Designing a minibinder against a DUF6974 domain-containing protein

How does a small helical protein grip a surface where oily side chains lie among charged and polar ones? Covering the oily groups is generally favorable, but a polar group that loses its water needs a new partner. That was the problem posed by a site spanning the helices and strands of a DUF6974 domain-containing protein from Alphaproteobacteria.

The target sequence was: MDIKAILMTYNTFTFKTEAQMLLFKRIWEDNGTALFDKIKKKGCTRFCLNQIWNVKGTFKMSILFEYESPTSFKQCQNELENFTKNLMKELQAADPVIEASRNIVLQDLRV

The starting binder, 76 residues long, was: SEEEELIEEKAEEAEEIIEEIKENEDLSESEIKKAAKFLMNLDLSSLIFFSIEQKVLSNMSDKQFEAVFDEIKKLQ

Backbone model:
């Protein structure tokens, strides 16, 4: 069984206001493709930006990254750190509460 | 505050692990287990904790992190 993604990160972001959530959404929509173009060369195999729709009365988003190896995860973190540093003022204004996970991929079935 | 105390605790643990990483290319079994448990127990609830995680990871070689990741799989 060939697992394409060995390590996966899944981060959920909760915002105090809709405006802060929409700011976070815009930051990632405007900059996410450029980030992914850099990290896919280092073994990031998927980027997924999500708006969480079924939790009434909350403003939540999530971000998934998949990595082909633990080395790929480690090597991509410099680019993620640069992304955060370059957009720090905007990200601080969005002010999310973060719930993060680092996951061992146990099953990876693809079409 | 409780968060400030937790930040200090995790930062001190991270510095201990970083010293071990810098002194030894091949970490001992106990050092690998210590680093694995640190990463498993680090609650990434704010950007400060991401910075602590990144500081530890950036000081590991690829070989060291692969060993630590294999240990995380065992400890699951």
């Amino acid at each position: 069984m060939d697992i394409k993604a060995i390590l996966m990160t899944y981060n959920t972001f909760t915002f105090k206001t809709e405006a802060q959530m929409l700011l976070f959404k815009r930051i990632w929509e405007d900059n996410g493709t450029a980030l992914f173009d850099k990290i896919k060369k280092k073994g990031c195999t998927r980027f997924c930006l999500n708006q969480i729709w079924n939790v009434k009365g909350t403003f939540k988003m999530s971000i998934l990254f998949e990595y082909e190896s633990p080395t790929s995860f480690k090597q991509c973190q410099n680019e993620l750190e640069n992304f955060t540093k370059n957009l720090m003022k905007e990200l601080q204004a969005a002010d999310p509460v973060i719930e993060a996970s680092r996951n061992i991929v146990l099953q990876d079935l693809r079409v | 505050s409780e968060e400030e105390e937790l930040i200090e605790e995790k930062a001190e643990e991270a510095e201990e692990i970083i010293e071990e990483i810098k002194e030894n290319e091949d970490l001992s079994e106990s050092e690998i287990k210590k680093a694995a448990k640190f990463l498993m127990n680090l609650d990434l609830s704010s950007l400060i904790f991401f910075s602590i995680e990144q500081k530890v990871l950036s000081n590991m070689s690829d070989k060291q992190f692969e060993a630590v990741f294999d240990e995380i799989k065992k400890l699951q």

All structures and binding effects here were computed rather than measured, and they may be mistaken. Each trial made mutations in the binder, working from the running best, which at first was the starting design.

1. A11R, M60L and E66Q left the ranking about the same. Binder position 11 had no steady contact with either side chain. Position 60 kept its hydrogen bond to target K74, which ran through the backbone and so did not require methionine. Q66 gave up a hydrogen bond to target T71 with no evident net cost. The starting design remained the running best.

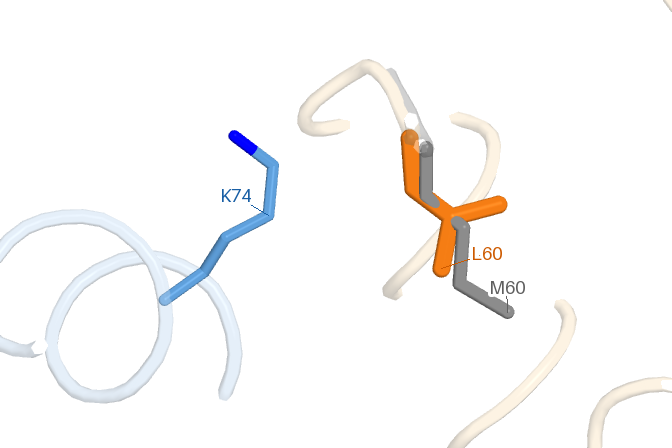
M60L beside target K74, with the old side chain in gray, the new one in orange and the target in blue. These views use one predicted model apiece and draw its polar contacts as dashes; the text counts only contacts that most of the models share.

2. With L57E, S61W and E66N, predicted affinity was lower. The variant could not be placed reliably, so only the old contacts offered clues. L57 had rested against target F73, and a carboxylate would probably be a poor partner for that ring. The bulky tryptophan near target K74, or the change to E66 beside target T71, may also have contributed.

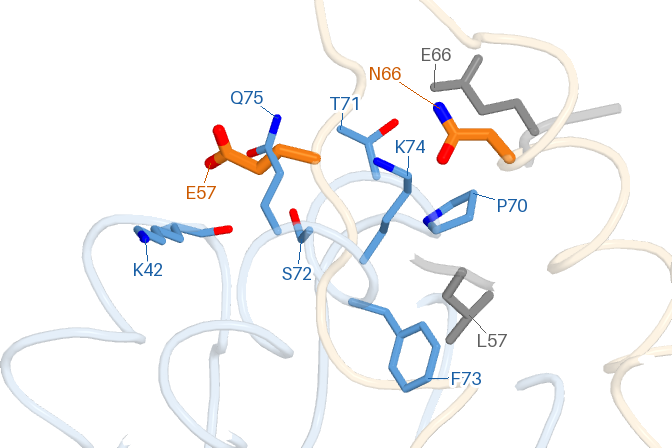
L57E and E66N overlaid on the earlier pose, with target P70, T71, F73 and K74.

3. E53Y and M60R ranked worse, and no dependable binding geometry emerged. E53 had formed a salt bridge with target R102, which a neutral tyrosine could not reproduce. Arginine at 60 also brought a positive charge to a loop bonded to target K74, so either mutation could have been responsible.

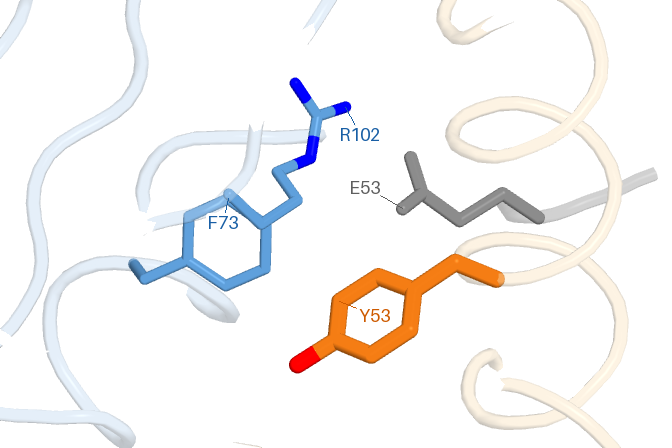
E53Y overlaid on the earlier pose, with target F73 and R102.

4. The pair L47V and E53Y underperformed in silico, again leaving the binder's placement uncertain. L47 had only grazed target I98, and valine offered still less reach. Because E53Y had now appeared in both this loss and the previous one, the salt bridge to target R102 looked useful, although that mutation was never tested alone.

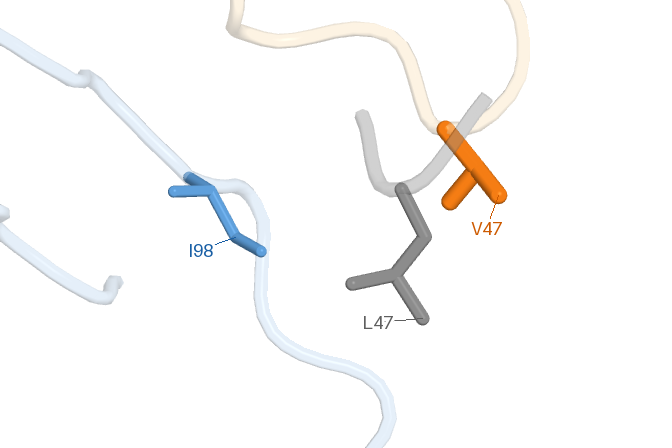
L47V beside target I98.

5. L47F and L57V ranked far better. Where leucine had hardly reached the target, F47, on the binder's third helix, settled among target F13, M88, L91, P96 and I98. V57 kept target F73 and added K74 and Q77, while binder Q54 gained a hydrogen bond to target T84. A large, flat ring filling a hydrophobic pocket seemed the likeliest explanation, though the mutations were not separated. Both were carried forward.

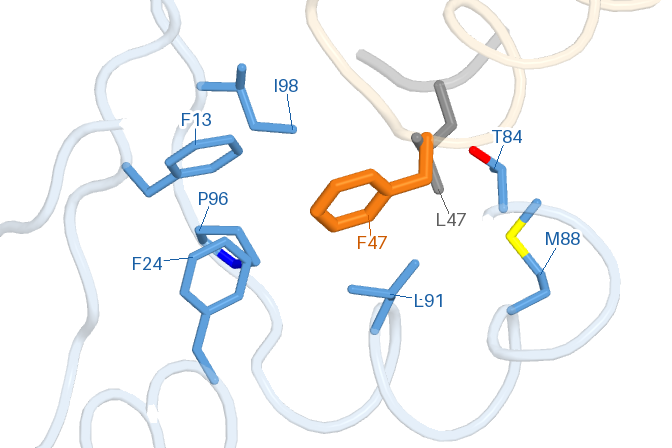
L47F among target F13, F24, M88, L91, P96 and I98.

6. After L44D, S46R and S58E, predicted affinity was far lower, and the modelled complex was unreliable. L44 had lain against target A100 and R102, S46 near I98, and S58 against Q77 and N78. Every replacement carried a charge, which is costly to take out of water, and E58 may also have been repelled by target E81.

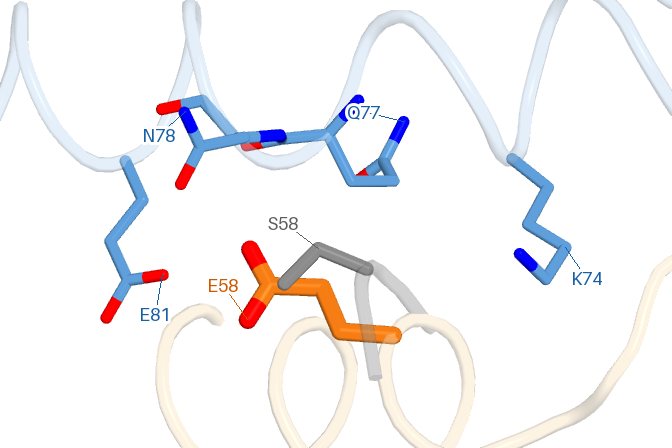
S58E with target K74, Q77, N78 and E81.

7. S45I, F47V and S58Q ranked far lower. V47 retained only a faint touch on target I98, vacating the pocket, and binder Q54 lost its hydrogen bond to target T84. I45 stayed marginal, and a new hydrogen bond from Q58 to target E81 did not rescue the design. This strengthened the inference that position 47 needed a large hydrophobic group.

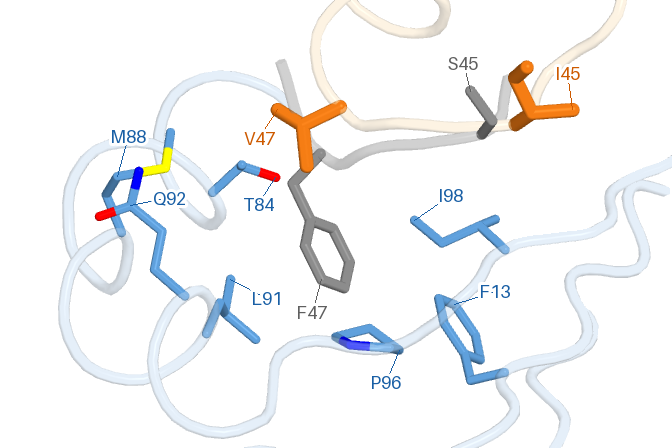
F47V and S45I with target F13, M88, L91, P96 and I98.

8. The combination of K55L, V57L, S61Q and F65P underperformed by a wide margin in silico, with no trustworthy arrangement of the chains. F65, in the binder's fourth helix, had covered target P70, F73 and K74. Proline was the natural suspect, since it removed both that ring and a backbone hydrogen-bond donor, but the other mutations could not be cleared.

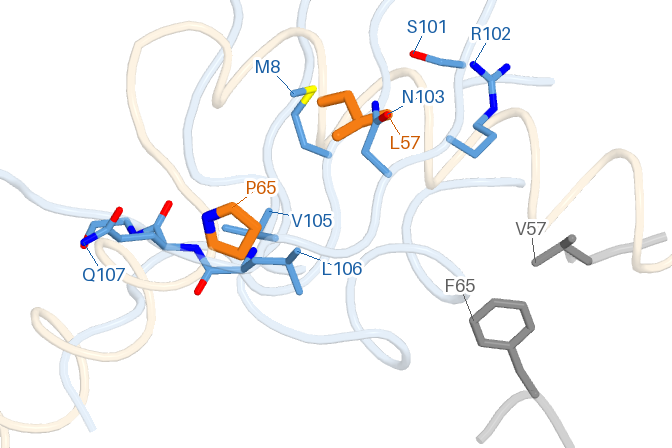
V57L and F65P overlaid on the earlier pose, with target M8, R102, N103 and V105.

9. I48Q and S58T made little difference to predicted affinity. Q48 lost the contact that isoleucine had made with target M88, and T58 kept target Q77 but not N78. Position 48 thus appeared dispensable, and position 58 seemed to accept another small hydroxyl side chain. Neither mutation was kept.

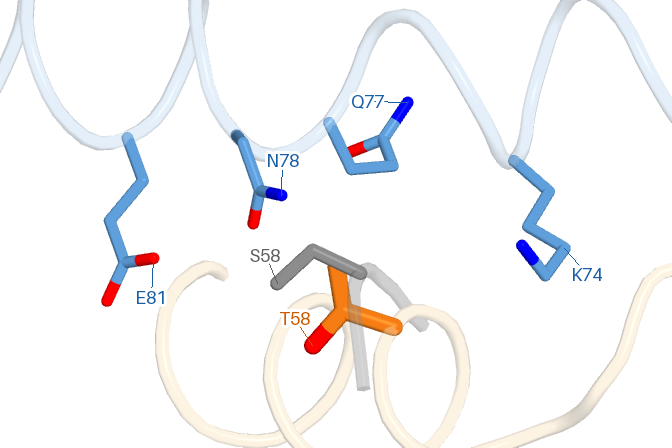
S58T beside target K74, Q77, N78 and E81.

10. A variant carrying D62S, F65Y and F69A ranked lower. Y65 preserved the contacts of phenylalanine. S62, however, lost the salt bridge to target K74 and the hydrogen bond to Q75, and A69 no longer reached target L7, P70 or I104. The shortened side chains therefore seemed more likely causes than the added hydroxyl.

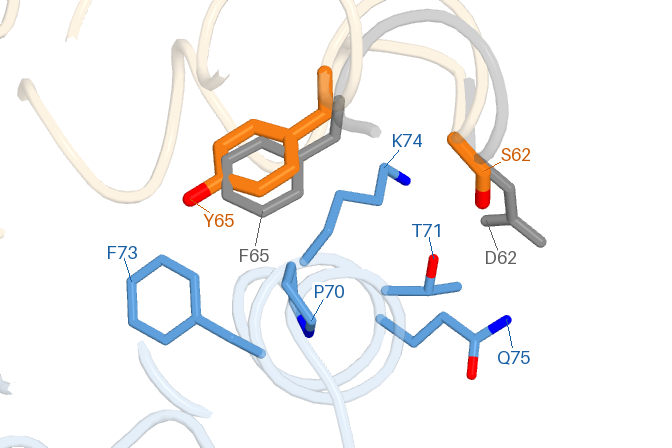
F65Y and D62S with target P70, T71, F73, K74 and Q75.

11. S45P, E66R, F69Y and K73I gave lower predicted affinity. P45 gained a backbone hydrogen bond with target I98, and I73 still met target I104. Against that, R66 lost the hydrogen bond to target T71, and Y69 lost contact with I104. Since the T71 bond had seemed expendable in trial 1, a hydroxyl on an oily patch or the charge reversal at 66 was the more plausible cost.

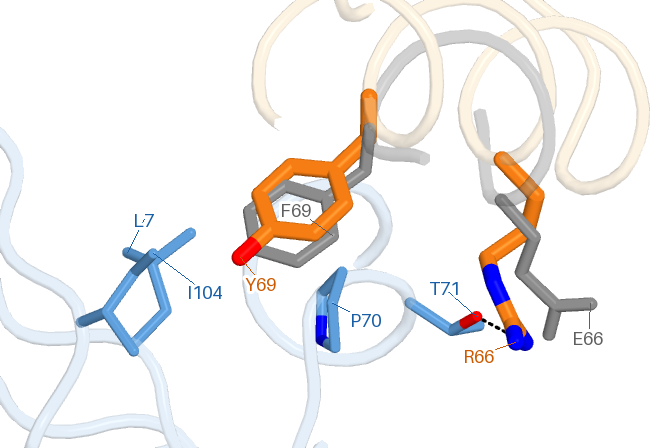
F69Y and E66R with target L7, P70, T71 and I104.

12. With F47P and S51D, the design ranked far worse, and its position on the target was unresolved. Proline removed the ring that had filled the pocket around target M88, L91 and I98. Aspartate put a negative charge near target E81 and the nonpolar M88, which may have compounded the damage.

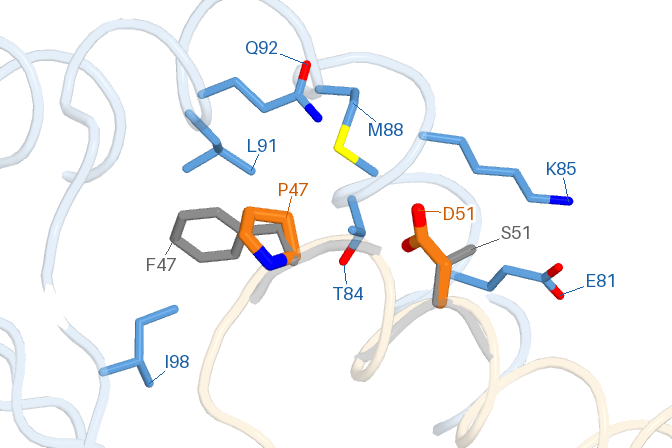
F47P and S51D overlaid on the earlier pose, with target E81, K85, M88, L91 and I98.

13. Together, S46N, V57I, M60Y and D70E outperformed the running best in silico. The contacts did not explain why. I57 met target F73, K74 and Q77 just as valine had, Y60 kept the backbone bond to K74, N46 remained marginal, and E70 had no steady partner. Isoleucine's extra carbon may have given a snugger fit. All four mutations were carried forward.

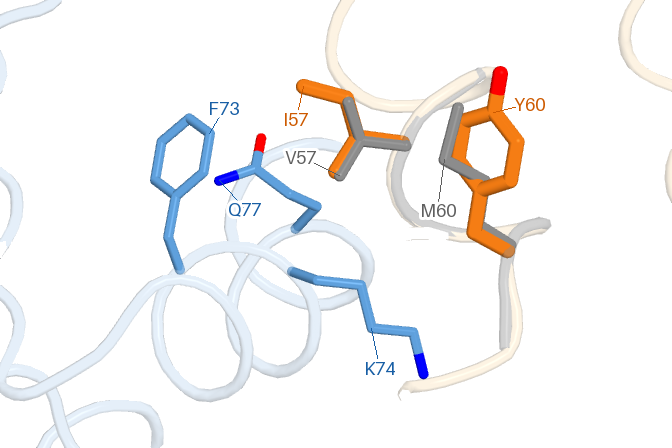
V57I and M60Y with target F73, K74 and Q77.

14. A11E, S45K and D62T ranked worse. E11 stayed out of the interface, and K45 only brushed target P96 and I98. T62 still lay against target T71 but lacked the salt bridge to K74 and the hydrogen bond to Q75. As in trial 10, this suggested that a neutral hydroxyl was a poor substitute for the carboxylate at 62.

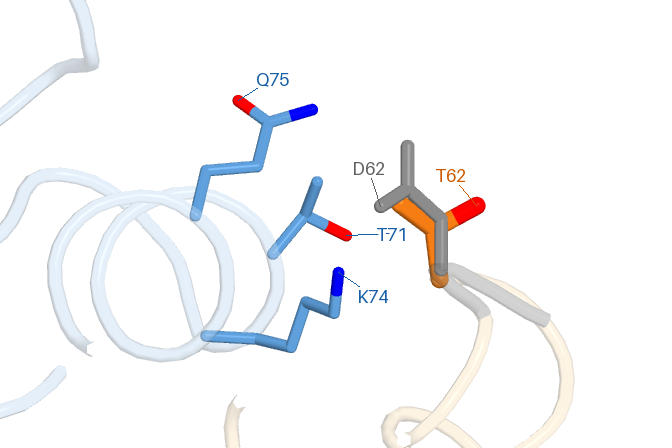
D62T beside target T71, K74 and Q75.

15. For L44R, F65V and E66Y, predicted affinity was far lower, and no credible complex was obtained. Valine is small and a poor helix former, so it probably could not replace F65 against target P70, F73 and K74. R44 may also have been repelled by nearby target R102, while Y66 replaced the partner of target T71.

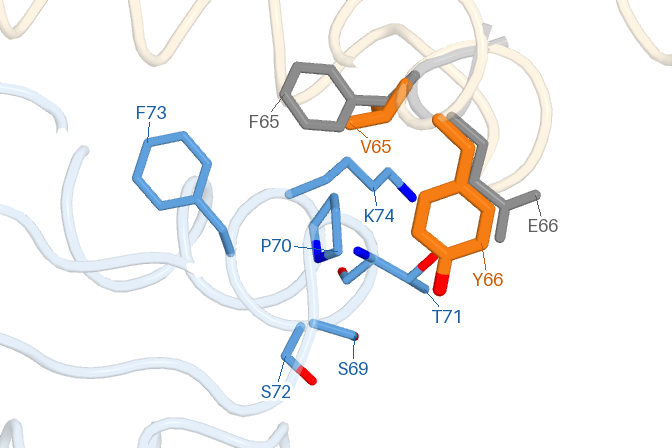
F65V and E66Y overlaid on the earlier pose, with target P70, T71, F73 and K74.

16. S58E and Y60F underperformed in silico. F60 retained the backbone bond to target K74. E58 made a hydrogen bond to target N78, but its carboxylate sat close to that of target E81. Repulsion plausibly outweighed the new bond, in keeping with trial 6, although the loss of the tyrosine hydroxyl could also have mattered.

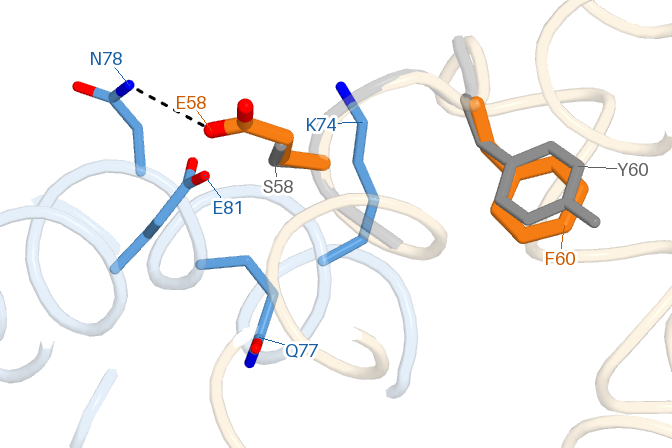
S58E and Y60F with target K74, Q77, N78 and E81.

17. S45K, F50I and S51L ranked higher. S51 had leaned on target K85 alone, whereas L51 spread across E81, T84, K85 and M88, presumably using the carbon portions of the polar side chains as well as the methionine. K45 formed a backbone-to-backbone hydrogen bond with target I98, which the same mutation had not produced in trial 14. I50 largely withdrew from target N11 and I98, while binder F47 now also reached target F24. The credit could not be divided, and all three mutations entered the running best.

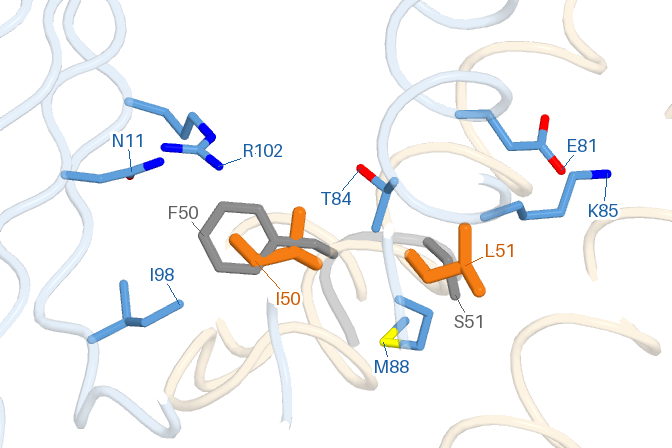
S51L and F50I with target N11, E81, T84, K85, M88 and I98.

18. L44H, S58H and F69M ranked far worse. H44 gained a hydrogen bond to target R102, and H58 kept the partners of serine. M69, however, only skimmed target L7 and P70 and lost I104. A flexible chain apparently could not stand in for the ring, though the histidines may have carried costs that the contacts did not reveal.

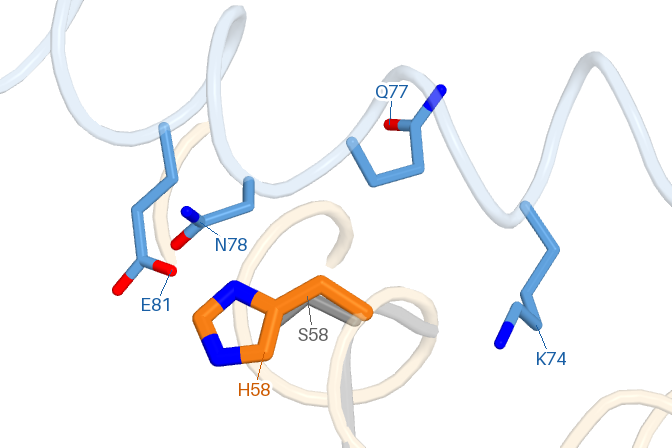
S58H beside target K74, Q77, N78 and E81.

The best design overall came from trial 17. It ranked far better than the start, had a confidently predicted interface, and differed by S45K, S46N, L47F, F50I, S51L, L57I, M60Y and D70E.

Its sequence was: SEEEELIEEKAEEAEEIIEEIKENEDLSESEIKKAAKFLMNLDLKNFIFILIEQKVISNYSDKQFEAVFEEIKKLQ

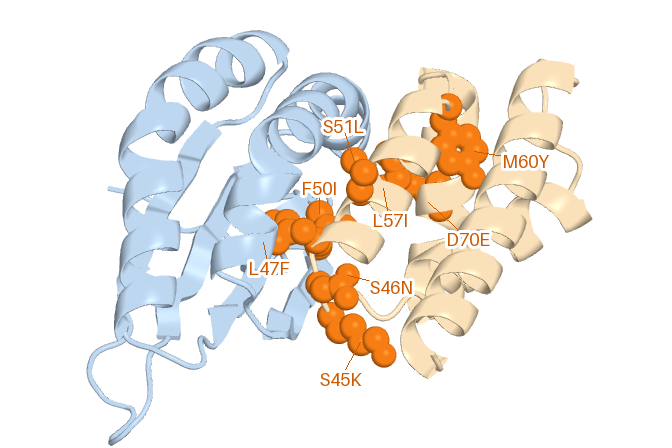
The final complex, with the target in pale blue, the binder in pale orange and the side chains that differ from the start as orange spheres.

So what did this target want? The predictions favored hydrophobic anchors on the binder's third and fourth helices. The strongest case was for phenylalanine at 47, in the pocket of target F13, F24, M88, L91, P96 and I98. Along the same helix, the best design placed leucine at 51 against target M88 and isoleucine at 57 against target F73. On the fourth helix, the predictions favored an aromatic ring at 65, over target P70 and F73, and phenylalanine at 69, against target L7 and I104.

Around those anchors, they favored matched polar groups: binder E53 opposite target R102, binder D62 opposite target K74 and Q75, binder Q54 bonded to target T84, and a small hydroxyl side chain at 58. Binder positions 45 and 60 bonded through the backbone and did so with several different side chains. Because mutations always came in groups, each preference remained an inference. On that footing, the things to avoid were shrinking the aromatic anchors or replacing them with proline, neutralizing the salt bridges, putting charges at binder 44 or 57, and placing an acid beside target E81.